# Designing a minibinder for a Vandammella animalimorsus toxin

The target, a toxin from Vandammella animalimorsus or possibly one domain of it, poses a problem of mixed chemistry. Its helices place hydrophobic side chains among acidic and basic ones, so a binder must cover nonpolar surface without stranding a charge. All structures and binding outcomes here come from computation, not measurement.

Target sequence: MPVNYQLTNQAVADLASIWEYSANQWGIAQAERYVRLIDQACQALGAGRLQGQSAEAIRSGYHKYVIGQHLLFYRHQGSNPLLIVRILHQRMDAARHLE

Starting binder, 83 residues: MSIKKILEKLEKLAIKALRSNSDEAFEELIDAAKELFKEAGGKDEEIDEEIEEFIKIIKEKGSDGIIEVRIFIKRIKYKKRNQ

Modelled complex:
Amino acid sequence: MPVNYQLTNQAVADLASIWEYSANQWGIAQAERYVRLIDQACQALGAGRLQGQSAEAIRSGYHKYVIGQHLLFYRHQGSNPLLIVRILHQRMDAARHLE
Amino acid sequence: MSIKKILEKLEKLAIKALRSNSDEAFEELIDAAKELFKEAGGKDEEIDEEIEEFIKIIKEKGSDGIIEVRIFIKRIKYKKRNQ
């Protein structure tokens, strides 16, 4: 019953954009496969099966994890599930987009 | 009913159904998913297949299956726009 992670409103929009871009480029089946890959990484990070790197230089308390062509930016919420703050393409300026 | 409100309802109903594992809770989820499918412009002849697959995936994944609510909604809206 406990979920492993939560998304911010911005991360929800990020994921939706990733799905749509991927569907336009590779078709629905491939887009859903990729979104499920991102979901699996988020689940594993939240469960402690994976660990990202510190992104302290970008924002205090933040971590990052590379999955596919994207970076998952996340932070811990004490007793609450892991919070996925943004899901940004690797070529984006993370410091500008985390605000 | 707005799409945003339907999304919130679907996620809440999915969690309830998985927690309780009751036929009644899954029937509520099915009804809400059918409402969304029709609101998004889905075809009547496809509704049973799409809903059946959605429910199957939710049951298989349990709490890991909440992503499938978002995928379901996005797929239906995408297909509508590209018909």
């Amino acid at each position: 019953m406990p979920v492993n992670y939560q998304l911010t409103n911005q991360a929800v929009a990020d994921l939706a954009s990733i799905w749509e871009y991927s569907a336009n480029q590779w078709g629905i089946a491939q887009a859903e496969r990729y979104v499920r890959l991102i979901d699996q990484a988020c689940q594993a990070l939240g469960a402690g099966r994976l660990q990202g790197q510190s992104a302290e230089a970008i924002r205090s308390g933040y971590h990052k994890y590379v999955i596919g062509q994207h970076l998952l930016f996340y932070r811990h919420q004490g007793s609450n599930p892991l919070l996925i703050v943004r899901i940004l393409h690797q070529r984006m300026d993370a410091a500008r987009h985390l605000e | 009913m707005s799409i945003k409100k339907i999304l919130e309802k679907l996620e809440k109903l999915a969690i309830k159904a998985l927690r309780s594992n009751s036929d009644e809770a899954f029937e509520e989820l099915i009804d809400a998913a059918k409402e969304l499918f029709k609101e998004a412009g889905g075809k009547d002849e496809e509704i049973d297949e799409e809903i059946e697959e959605f429910i199957k995936i939710i049951k298989e994944k349990g709490s890991d299956g909440i992503i499938e609510v978002r995928i379901f909604i996005k797929r239906i809206k995408y297909k509508k726009r590209n018909q």

The starting binder meets the target through helix 4. Its I67, I71 and Y78 cover a surface that includes target W19, I28 and V35. Its E68 pairs with target R36, its R75 with target E32, and its K74 and R81 with target E20. Each variant mutates the best design so far and is compared with it.

## 1. K61L, S63T, I67K, R75D

Consider K61L, S63T, I67K and R75D. Relative to the starting design, predicted affinity is greatly lowered.

The model finds no reliable pose. Binder R75 lies against target W19 and I28 and forms a salt bridge with target E32; aspartate would shorten that reach and face acid with acid. I67K also brings a charge toward target V35. Either could outweigh removing binder K61 from beside the like-charged target R36.

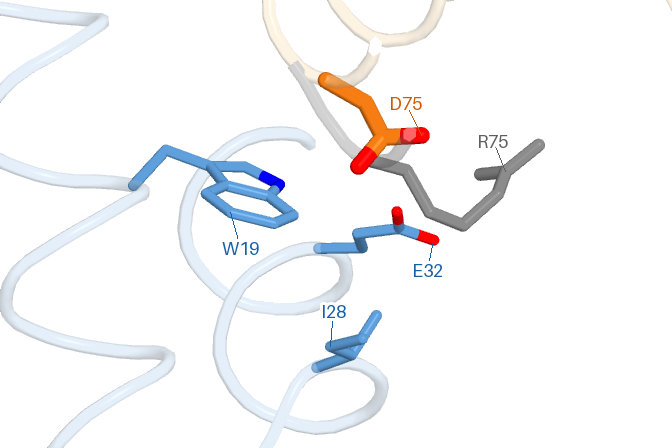
R75D, laid onto the earlier pose near target W19, I28 and E32, with the old side chain gray, the new one orange and target residues blue. In every panel, a dashed line is a polar contact in that particular model; the description keeps to bonds found in a majority of the models.

## 2. I57A, S63L, D64K, R70H

By the model's reckoning, the I57A, S63L, D64K, R70H variant is a weaker binder than the starting design.

Its placement is uncertain. Binder R70 originally rests against target V12, while the other mutated residues only graze the target. These modest contacts do not explain the loss.

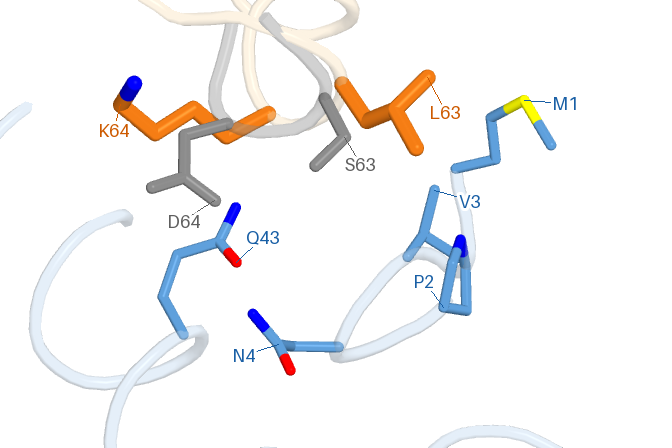
D64K and S63L, laid onto the earlier pose near target M1, P2, V3, N4 and Q43.

## 3. R19L, S63N, I71S, K74S

Given R19L, S63N, I71S and K74S, predicted binding drops sharply.

No dependable complex emerges. Binder I71 sits against target E32, V35 and R36, and binder K74 stretches across target A16 and W19 to pair with E20. Small, polar serines would probably leave much of this central surface uncovered.

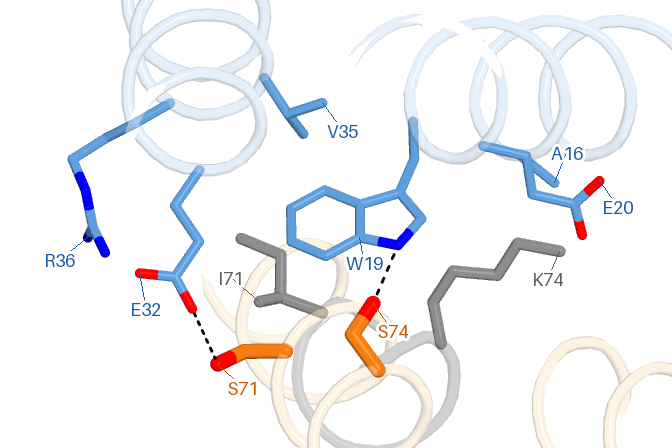
I71S and K74S with target A16, W19, E20, E32, V35 and R36.

## 4. S20T, S63L, D64A

With S20T, S63L and D64A, the computed affinity is much lower.

The pose is again unresolved, although binder S20 has no lasting contact to lose and binder S63 and D64 only brush the target. The contacts offer no clear cause.

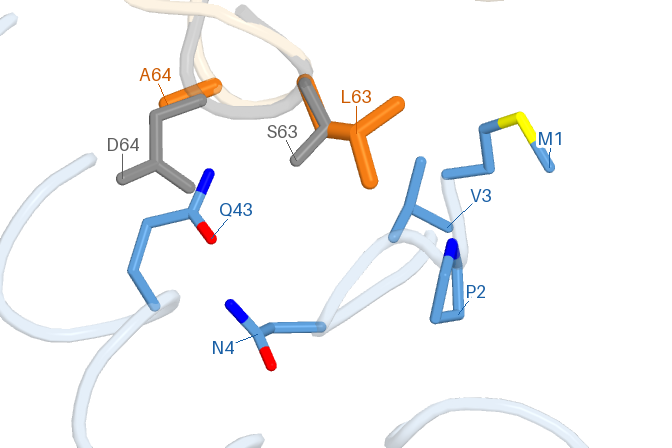
S63L and D64A, laid onto the earlier pose near target M1, P2, V3, N4 and Q43.

## 5. L18Y, R19V, K74Q

The model rates the L18Y, R19V, K74Q variant a stronger binder than the starting design.

Binder Q74 gives up the salt bridge with target E20, but stays against target A16 and W19 and hydrogen-bonds to the A16 backbone. A neutral amide may suit this partly nonpolar spot. Binder K61 and R75 also no longer crowd the positive target R36. Binder Y18 and V19, in helix 1, make no persistent contact, so their share is unclear. All three mutations carry forward.

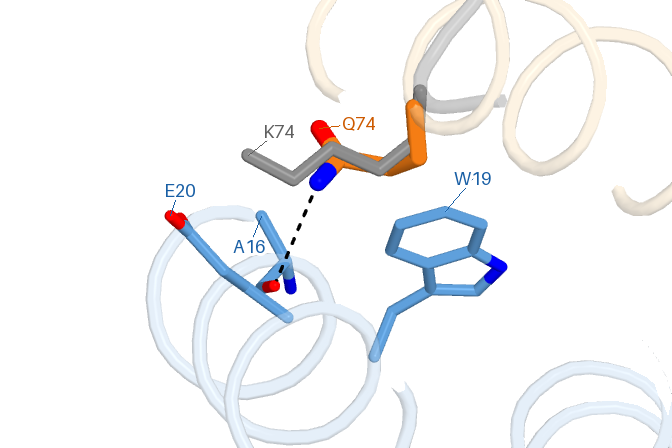
K74Q with target A16, W19 and E20.

## 6. I67E, E68Q, I71T, R75A

Modelled binding, given I67E, E68Q, I71T and R75A, falls far below that of variant 5.

The binder cannot be placed with confidence. The mutations remove the charges that pair with target R36 and E32, and make both isoleucines over target V35 polar. Binder E67 would also approach target D39, a likely repulsion.

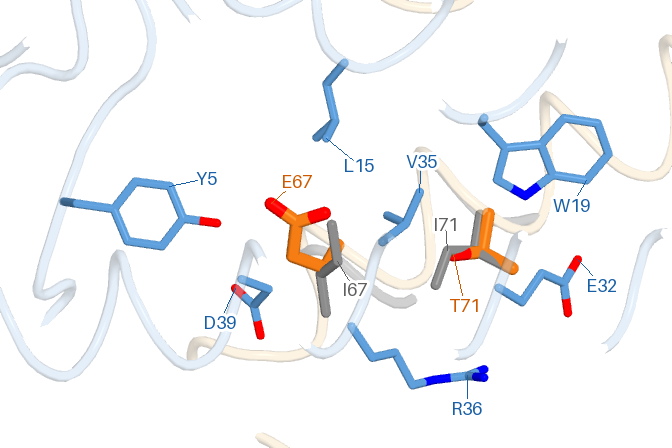
I67E and I71T, laid onto the earlier pose near target W19, E32, V35, R36 and D39.

## 7. S20T, R70F, I71L, R81K

Consider S20T, R70F, I71L and R81K. Relative to variant 5, predicted affinity is raised.

The pose shifts. Binder R70 had been touching target L7, whereas F70 settles against target L15, A16 and V35, a nonpolar patch that should suit an aromatic ring. Binder L71 and K81 keep their predecessors' partners.

Helix 1 now engages. The binder's T20 backbone hydrogen-bonds to target Q6, and its Y18 lies against target Y5 and L7, with a backbone-to-backbone bond to L7. These gains apparently outweigh the loss of binder Q74's hydrogen bond and of contacts from binder I67 to target V35 and binder K79 to target I28. All four mutations are kept.

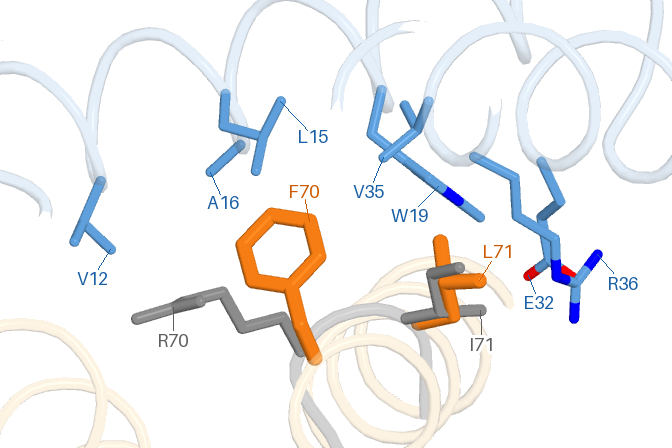
I71L and R70F with target L15, A16, E32, V35 and R36.

## 8. N21E, L71K, Q74N, R75E

The N21E, L71K, Q74N, R75E variant is expected to bind far more weakly than variant 7.

It has no trustworthy pose. N21, in a binder loop, hydrogen-bonds to the backbone of target V3 and Y5, and glutamate lacks its amide donor. Binder K71 would bring a charge beside target V35 and R36, and binder E75 would face the acidic target E32. Any of these could be responsible.

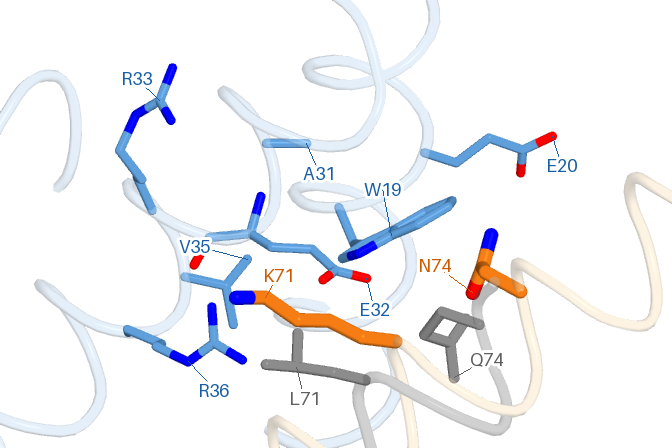
L71K and Q74N, laid onto the earlier pose near target W19, E20, E32, V35 and R36.

## 9. I15L, Y18H, V19F, L71E

Given I15L, Y18H, V19F and L71E, computed binding drops steeply.

Binder E71 gains a salt bridge with target R36, but sits close to the like-charged target E32 and leaves V35. The pose moves, binder positions 15, 18 and 19 disengage, and binder T20 and N21 lose their hydrogen bonds to target Q6 and V3. The new ion pair seems poor compensation.

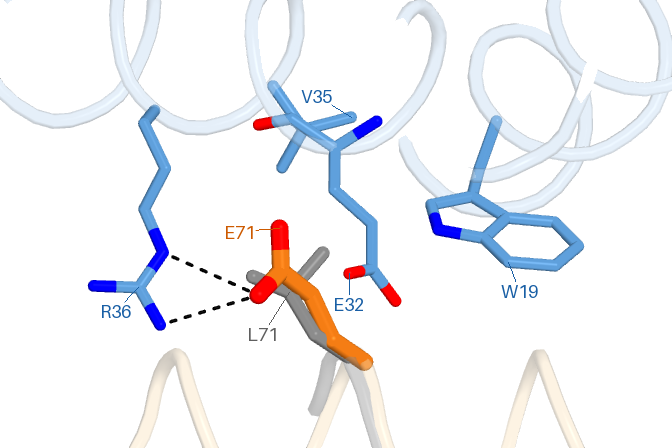
L71E with target W19, E32, V35 and R36.

## 10. D23R, S63L, L71I, R75K

With D23R, S63L, L71I and R75K, predicted affinity is raised far above that of variant 7.

Binder I71 touches the same residues as leucine, and binder K75 retains target W19, I28 and the E32 salt bridge. Binder R23 only skims target P2, while S63L gives up contact with target M1, including a hydrogen bond.

The new contacts lie elsewhere: binder F26, in helix 2, meets target P2 and V3, and binder Y78 fits against target N24. A better overall seating may explain the gain, but no single mutation can be credited. All four carry forward.

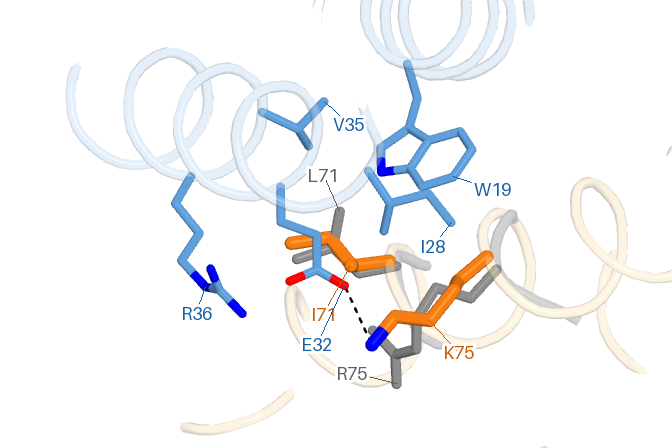
L71I and R75K with target W19, I28, E32, V35 and R36.

## 11. R23S, F26R, E68D, Y78L

By the model's reckoning, the R23S, F26R, E68D, Y78L variant is a much weaker binder than variant 10.

Binder Y78 spans target W19, E20, A23, N24 and I28 and hydrogen-bonds to N24. Leucine, with neither ring nor hydroxyl, reaches only I28, which probably accounts for part of the loss. F26R also gives up target P2, while binder D68 preserves the salt bridge with target R36.

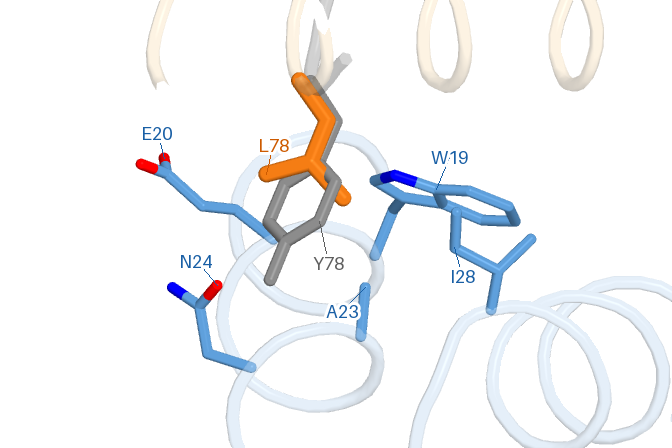
Y78L with target W19, E20, A23, N24 and I28.

## 12. V19L, E68Q, K79H, K81Y

Predicted binding, given V19L, E68Q, K79H and K81Y, falls markedly.

The model settles on no convincing arrangement. E68Q and K81Y remove the charges that pair with target R36 and E20, a plausible cause. The other mutations alter side chains that touch target N9 and I28, and may contribute.

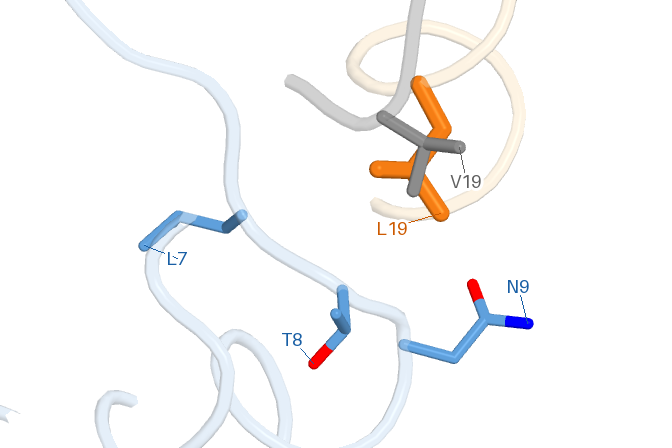
V19L with target L7, T8 and N9.

## 13. Y18F, N21L, F70N, I71M

Consider Y18F, N21L, F70N and I71M. Relative to variant 10, computed affinity is greatly lowered.

Binder L21 still touches target V3, Q6 and P81, but its side chain cannot hydrogen-bond to the target backbone. The smaller, polar binder N70 hardly reaches the patch that phenylalanine covers. Binder F18 loses target Y5 and the backbone bond to L7. Binder M71 adds contact with target W19, apparently too little to compensate.

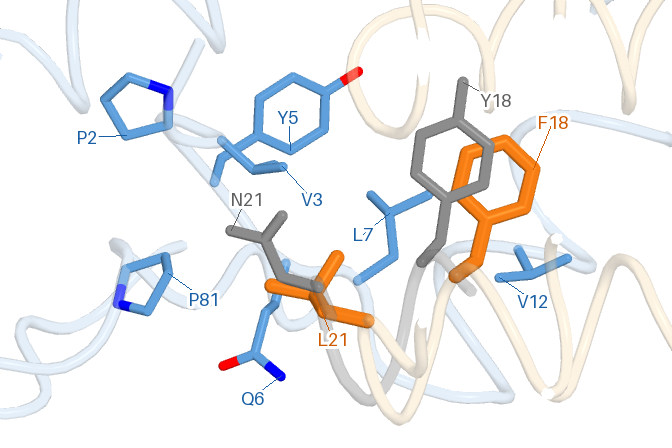
N21L and Y18F with target V3, Y5, Q6, L7, V12 and P81.

## 14. N21G, F70H, I71L, K75R

The model makes the N21G, F70H, I71L, K75R variant a far weaker binder than variant 10.

Binder G21 has no side chain to bond with the target backbone, binder H70 misses target V35, and binder F26 comes away from target P2 and V3. Binder L71 keeps its partners, and binder R75 keeps its salt bridge but leaves target W19. Both residues are present in variant 7, so the mutations at 21 and 70 are the likelier causes.

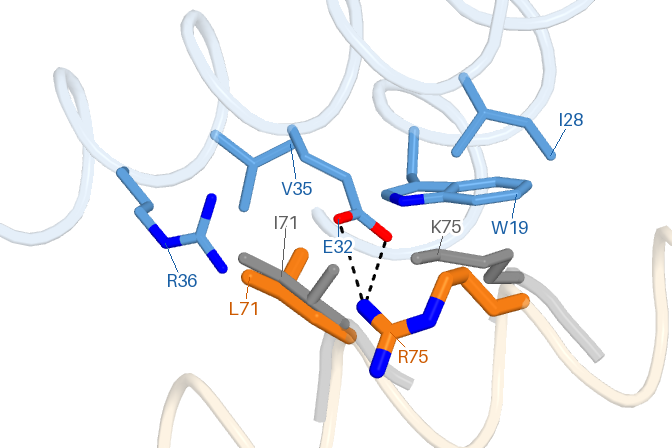
I71L and K75R with target W19, I28, E32, V35 and R36.

## 15. Y18F, R23H, F26D, K79I

Given Y18F, R23H, F26D and K79I, modelled binding drops a long way.

Here binder F18 keeps tyrosine's contacts and its backbone bond to target L7, suggesting that those contacts do not need the hydroxyl. Binder D26 abandons target P2 and V3, as might be expected of an acid facing nonpolar side chains. Binder I79 only grazes target I28, and binder Y78 loosens against target E20 and N24.

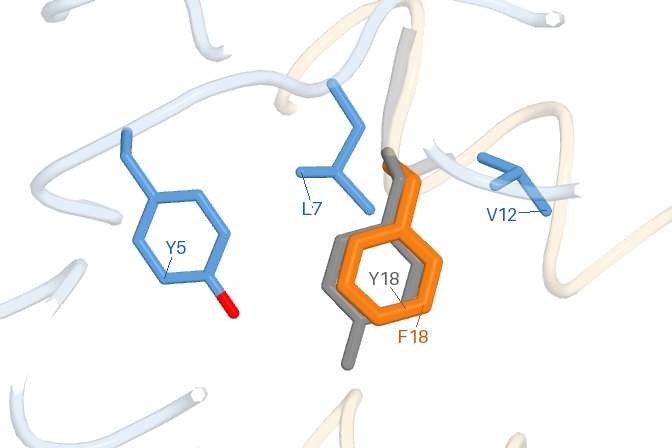
Y18F with target Y5, L7 and V12.

## 16. I15Q, V19K, N21E

With I15Q, V19K and N21E, expected affinity is far lower than for variant 10.

Binder Q15 retains only a faint contact with target V12, binder K19 leaves target N9, and binder E21 makes neither of asparagine's hydrogen bonds. The binder's backbone bonds to target Q6 and L7 also disappear. The polar replacements seem to undo the fit along the target's N-terminal segment.

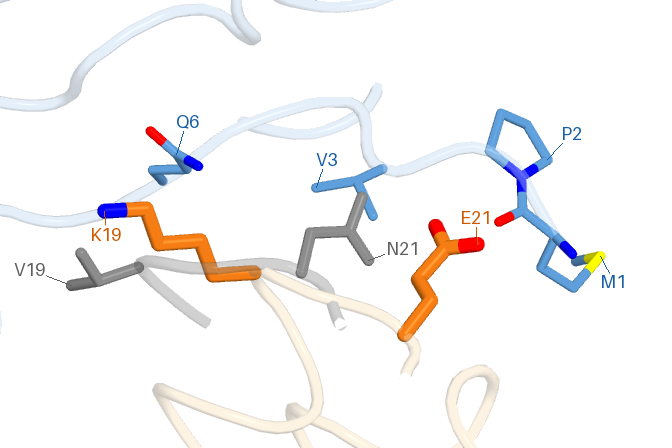
N21E and V19K near target M1, P2, V3 and Q6, with the old binder laid onto the new pose.

## What this target wants from a binder

Variant 10 is the best design overall, with a confidently modelled interface and far stronger predicted binding than the start. It carries L18Y, R19V, S20T, D23R, S63L, R70F, K74Q, R75K and R81K.

Final sequence: MSIKKILEKLEKLAIKAYVTNSREAFEELIDAAKELFKEAGGKDEEIDEEIEEFIKIIKEKGLDGIIEVFIFIQKIKYKKKNQ

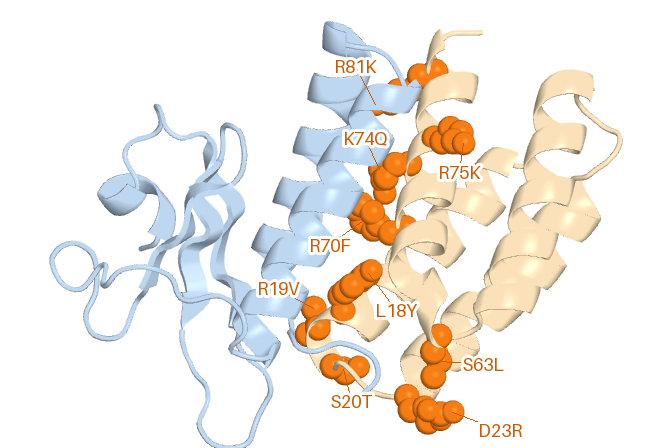
The final complex, with the target pale blue, the binder pale orange and side chains that differ from the start as orange spheres.

Because mutations always come in groups, preferences at individual positions are inferences. On binder helix 4, the predictions favor isoleucines at 67 and 71 over target V35, phenylalanine at 70 against target L15 and A16, glutamine at 74 beside target W19, and tyrosine at 78 reaching target N24. Around these, they favor an acid at binder 68 for target R36, and lysines at binder 75 and 81 for target E32 and E20.

They also favor a second grip, on the target's N-terminal segment. This uses nonpolar side chains at binder 15 and 19, aromatic rings at 18 and 26, backbone hydrogen bonds from 18 to 20, and asparagine at 21 to bond with the backbone of target V3 and Y5.

The predictions argue against small polar or charged replacements at binder 67, 70 and 71, an acid at 75, and losing the amide at 21 or the rings at 26 and 78.